The target is a zinc ribbon domain-containing protein from Nitrospirota, and the sequence used here may be just one domain of it.

Target sequence: MAGLSNRVNLKKEVIMPAYEYTCKDCKKEFTIFLSIKEFETKPKISCPHCQSDNVEKKLTSFFIKTSKKS

The binder is a nanobody of 125 residues, starting from this sequence: QVQLVESGGGSVQAGGSLRLSCAASGTTDSIYTYGWFRQAPGKEREGVAALHSYVGMTYYADSVKGRFTVSLDNAKNTVYLQMNSLKPEDTALYYCAAGLNPLVLTTAENEYAYWGQGTQVTVSA

The site combines strands, including the one carrying target Thr31, Ile32 and Phe33, with a loop carrying Pro48 and His49. The nanobody's CDR3 loop hydrogen-bonds along that strand's backbone and reaches the target loop, while CDR2 gathers around Phe33. Numbering is sequential along each chain and follows no antibody scheme. All structures and binding changes here are computational predictions, not experimental observations.

Problem: What happens on mutating the binder's Tyr32 to Trp, in CDR1?

Solution: The design ranks lower, and the starting sequence remains the running best. Tyrosine has no steady target contact, and tryptophan leaves the binding arrangement uncertain. The contacts don't explain why.

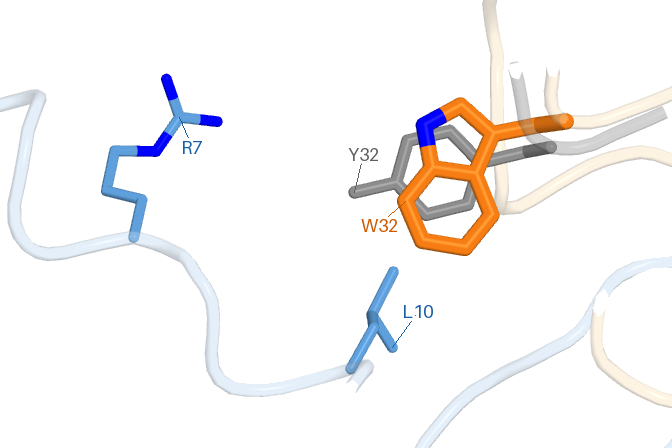
Tyr32 to Trp near target Arg7 and Leu10, with the old side chain gray, the new one orange and target residues blue. Only one of the repeated predictions is pictured each time, with dashes for its possible hydrogen bonds; the text goes by what most predictions agree on, which may be fewer bonds.

Problem: How does His52 to Phe, in CDR2, fare?

Solution: It is predicted to destabilize the complex greatly and is dropped. Histidine rests against target Phe33, but with phenylalanine the model cannot settle on a placement. Histidine's smaller size or polar nitrogens may matter.

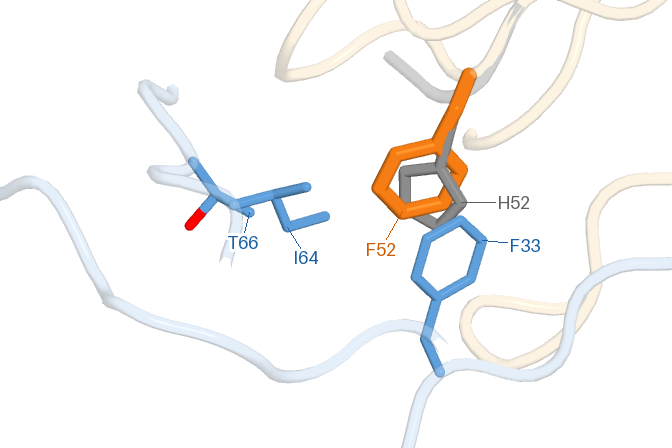
His52 to Phe, with target Phe33, Ile64 and Thr66.

Problem: What does Leu103 to Arg do in CDR3?

Solution: This mutation is expected to enhance affinity and joins the running best. Leucine contributes only a backbone hydrogen bond to target Phe33. Arginine keeps it, touches target Met1 and Val8, hydrogen-bonds to the backbones of Ser5 and Phe33, and forms a salt bridge with Glu38. Its long, positive side chain probably reaches polar partners that leucine cannot use.

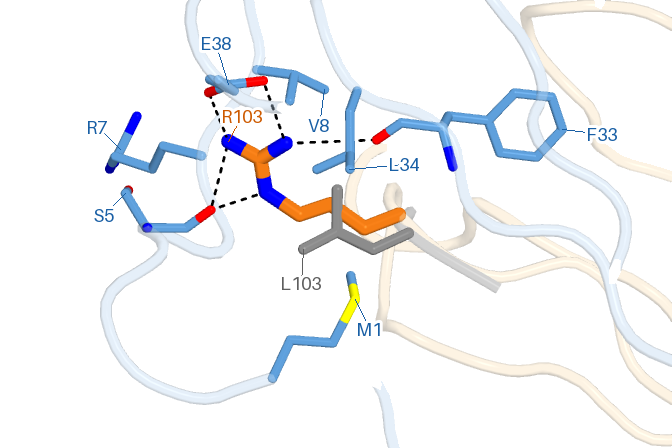
Leu103 to Arg, with target residues including Ser5, Phe33 and Glu38.

Problem: What about His52 to Tyr?

Solution: The design ranks far lower, so histidine stays. Its contact with target Phe33 gives way to an uncertain complex. Adding a hydroxyl does not rescue the six-membered ring, which suggests that space is tight.

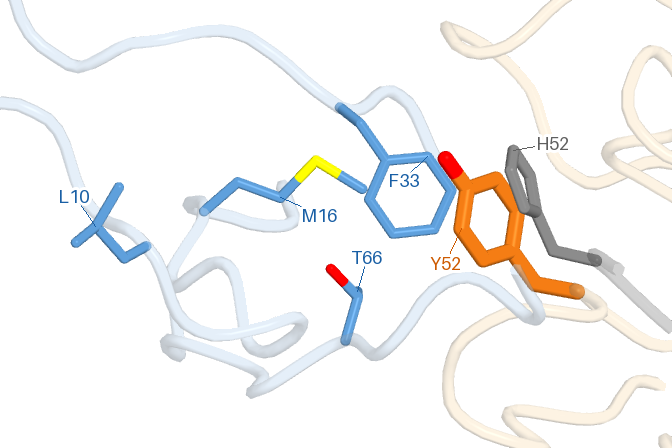
His52 to Tyr, with target Leu10, Met16, Phe33 and Thr66.

Problem: How does the complex respond to Thr106 to Lys, in CDR3?

Solution: A large loss of affinity is expected, and the mutation is discarded. Threonine sits against target Pro48 and hydrogen-bonds to His49, whereas lysine yields no reliable arrangement. A long, charged chain probably cannot replace a short hydroxyl group at such close range.

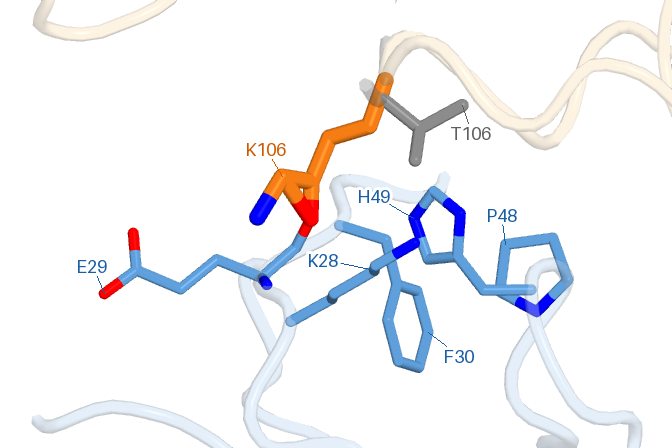
Thr106 to Lys, with target residues including Pro48 and His49.

Problem: What follows from Ala108 to Leu, also in CDR3?

Solution: This design ranks far below the running best and is set aside. Alanine nestles against target Pro48 and His49, and with leucine the nanobody's placement becomes doubtful. There may be room for little more than a methyl group.

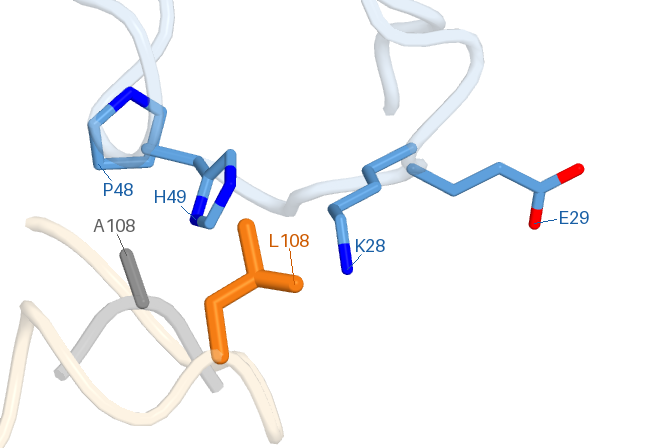
Ala108 to Leu, with target Lys28, Glu29, Pro48 and His49.

Problem: What is the effect of Asn110 to Gly, farther along CDR3?

Solution: Predicted affinity is about the same, and asparagine stays. It hydrogen-bonds to the backbone of target Pro48, while glycine makes no lasting contact. That bond seems dispensable, perhaps because water can replace it.

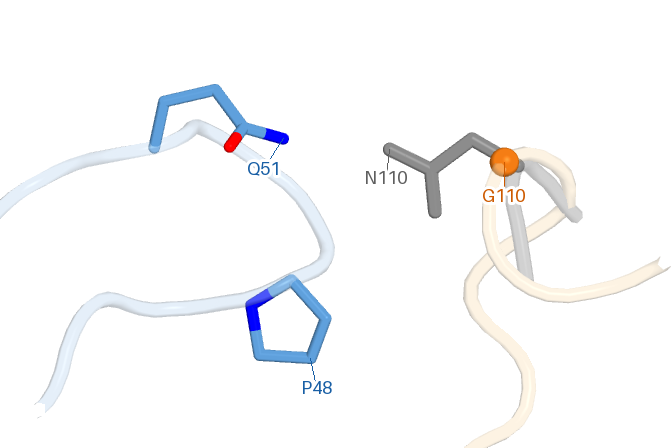
Asn110 to Gly, with target Pro48 and Gln51.

Problem: Where does Val55 to His, in CDR2, leave the design?

Solution: It ranks about level, so the running best is unchanged. Valine touches target Phe33 and Phe63, while histidine touches Met16 and Phe33. The nanobody shifts, and its Met57 trades target Glu20 and Thr31 for Ala18. These gains and losses may cancel.

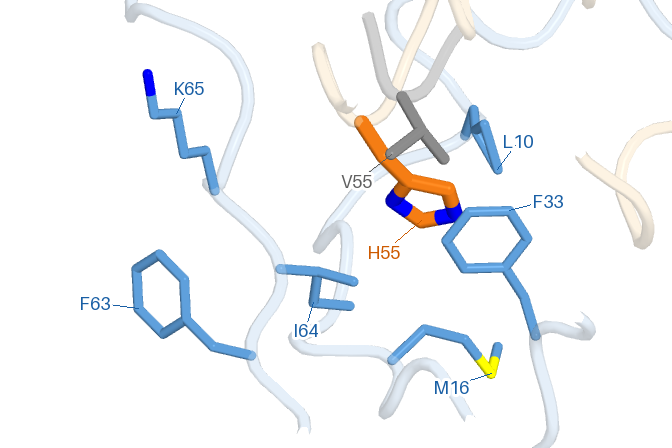
Val55 to His, with target residues including Met16, Phe33 and Phe63.

Problem: How does Tyr32 to Asp compare?

Solution: Little change in affinity is expected, and tyrosine is retained. In the current running best it leans on target Leu10, whereas aspartate only grazes Arg7. The ring appears to add little, though the earlier tryptophan design hints that extra bulk is unwelcome.

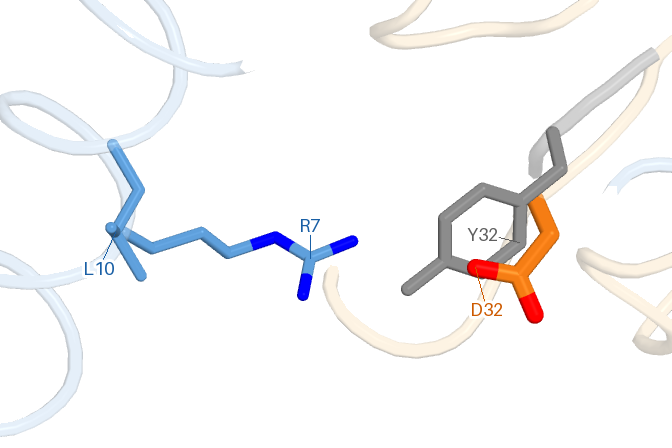
Tyr32 to Asp, with target Arg7 and Leu10.

Problem: What does Val104 to Ile do in CDR3?

Solution: The mutation is predicted to stabilize the complex and is carried forward alongside Arg103. Valine contacts target Ile32, and isoleucine reaches Pro48 as well. The extra carbon plausibly fills a hydrophobic gap between strand and loop while preserving the branched shape that suits an extended backbone.

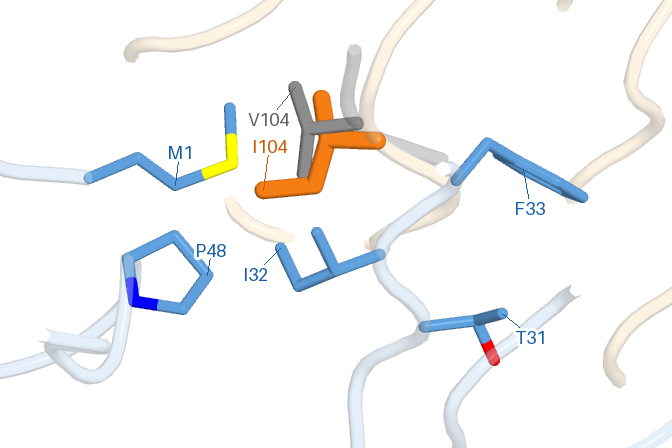
Val104 to Ile, with target residues including Ile32 and Pro48.

Problem: What happens with Asn101 to Asp, in CDR3?

Solution: It is expected to reduce affinity sharply and is not kept. Asparagine merely brushes target Asn6, yet aspartate leaves the complex poorly defined. So faint a contact doesn't explain the loss, although the new charge might disturb the loop's own shape.

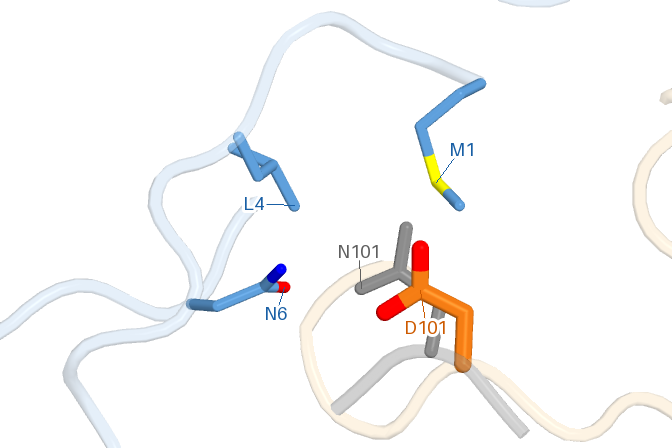
Asn101 to Asp, with target Met1, Leu4 and Asn6.

Problem: How does Thr106 to Val turn out?

Solution: The design ranks far lower, and threonine stays. Valine lies against target Phe30, Pro48 and His49, but the hydrogen bond to His49 is gone. Because valine is nearly threonine's shape, with a methyl replacing the hydroxyl, that bond is probably what matters. The lysine result fits this reading.

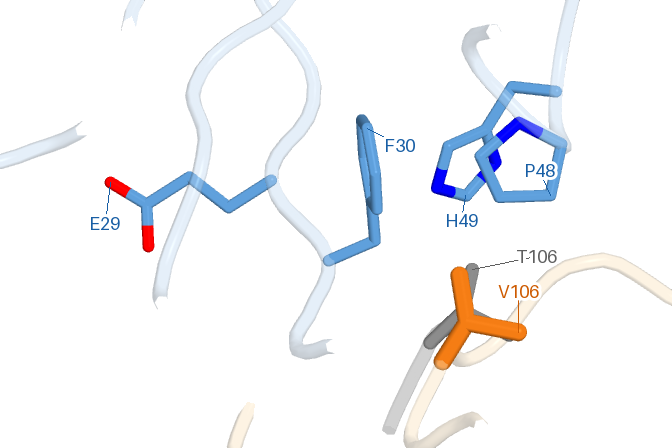
Thr106 to Val, with target Glu29, Phe30, Pro48 and His49.

Problem: What comes of Leu105 to Ile, in CDR3?

Solution: Strong destabilization is predicted, so leucine remains. Both residues form a backbone hydrogen bond with target Thr31 and touch Phe33, though the binder's Met57 loses contact with target Glu20. The contacts hardly explain so large a drop. Branching closer to the backbone may spoil the fit.

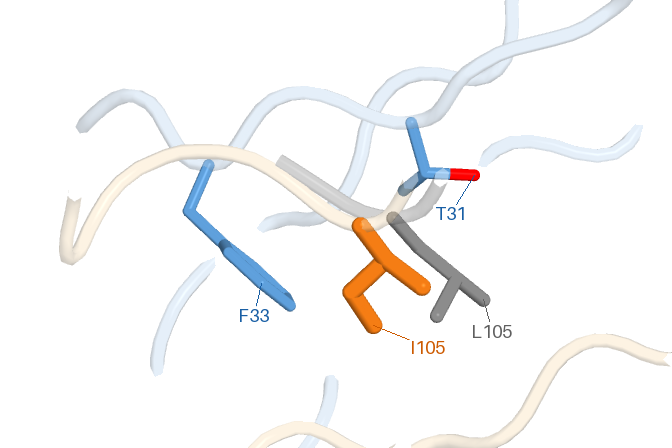
Leu105 to Ile, with target Thr31 and Phe33.

Problem: What about Thr107 to Ser, also in CDR3?

Solution: This ranks below the running best and is dropped. Either residue only skims target His49, so the contacts offer no explanation. Threonine's methyl may help steady the loop.

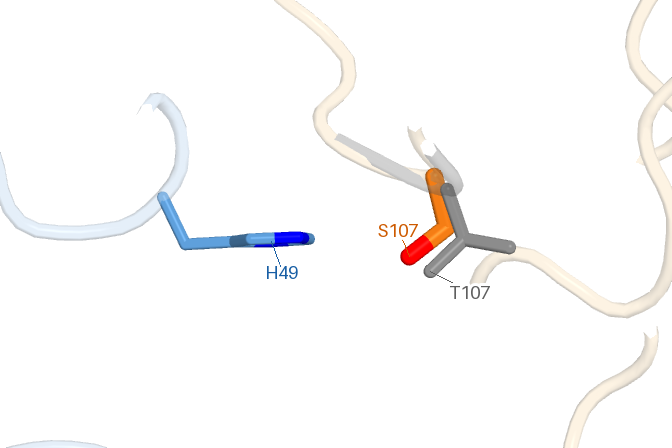
Thr107 to Ser, with target His49.

Problem: What does Tyr54 to Glu do in CDR2?

Solution: Affinity is expected to rise, and Glu54 joins Arg103 and Ile104 in the running best. Tyrosine rests against target Lys68, while glutamate lies alongside Lys65 and forms a salt bridge with it. A negative charge likely suits this lysine-rich stretch better than a neutral ring.

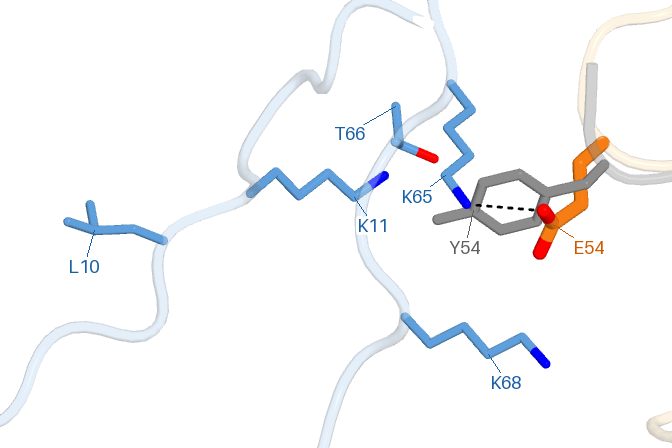
Tyr54 to Glu, with target residues including Lys65 and Lys68.

Problem: How does His52 to Phe fare in this updated background?

Solution: It ranks lower, by less than before, and histidine stays. Phenylalanine keeps the contact with target Phe33, but the binder's Glu54 no longer lies snugly against Lys65, and its Val55 loses Met16 and Phe33. The larger ring may push its neighbors away, consistent with both earlier designs at this position.

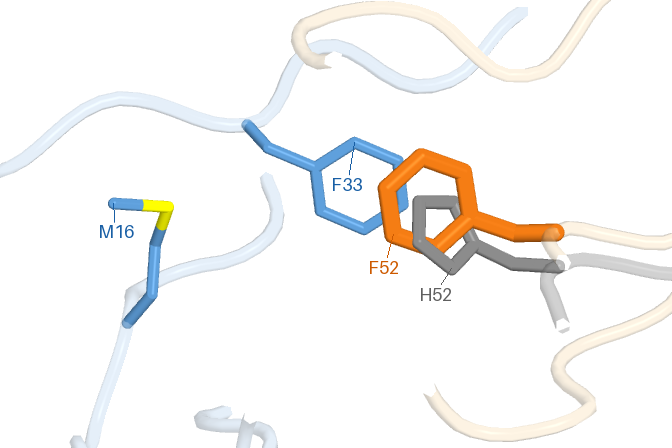
His52 to Phe, with target Met16 and Phe33.

The best design overall combines Tyr54 to Glu, Leu103 to Arg and Val104 to Ile. It ranks far higher than the start, and its interface is predicted with confidence.

Final sequence: QVQLVESGGGSVQAGGSLRLSCAASGTTDSIYTYGWFRQAPGKEREGVAALHSEVGMTYYADSVKGRFTVSLDNAKNTVYLQMNSLKPEDTALYYCAAGLNPRILTTAENEYAYWGQGTQVTVSA

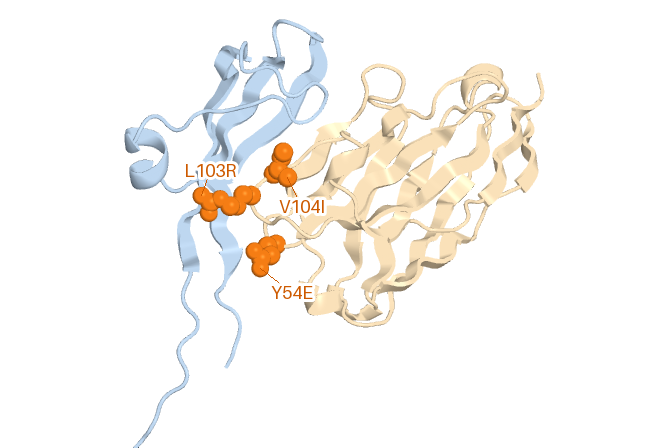
The final complex, with the target pale blue, the binder pale orange and the mutated side chains as orange spheres.

The predictions favor a binder whose CDR3 pairs with the target strand through backbone hydrogen bonds, from position 103 to Phe33 and from 105 to Thr31. Around target Phe33, they prefer histidine at binder position 52 and leucine at 105, accompanied by Val55 and Met57. Toward the target's Pro48 and His49 loop, they favor hydrophobic isoleucine at 104, threonine's hydroxyl at 106 and small alanine at 108. Complementary charges complete the interface, with binder Arg103 facing target Glu38 and binder Glu54 facing target Lys65.

Binder positions 55 and 110 tolerate the substitutions tried, as does 32 with aspartate. The predictions argue against larger rings at 32 and 52, bulk at 108, losing the hydroxyl at 106, and even the subtle swaps to aspartate at 101, isoleucine at 105 and serine at 107.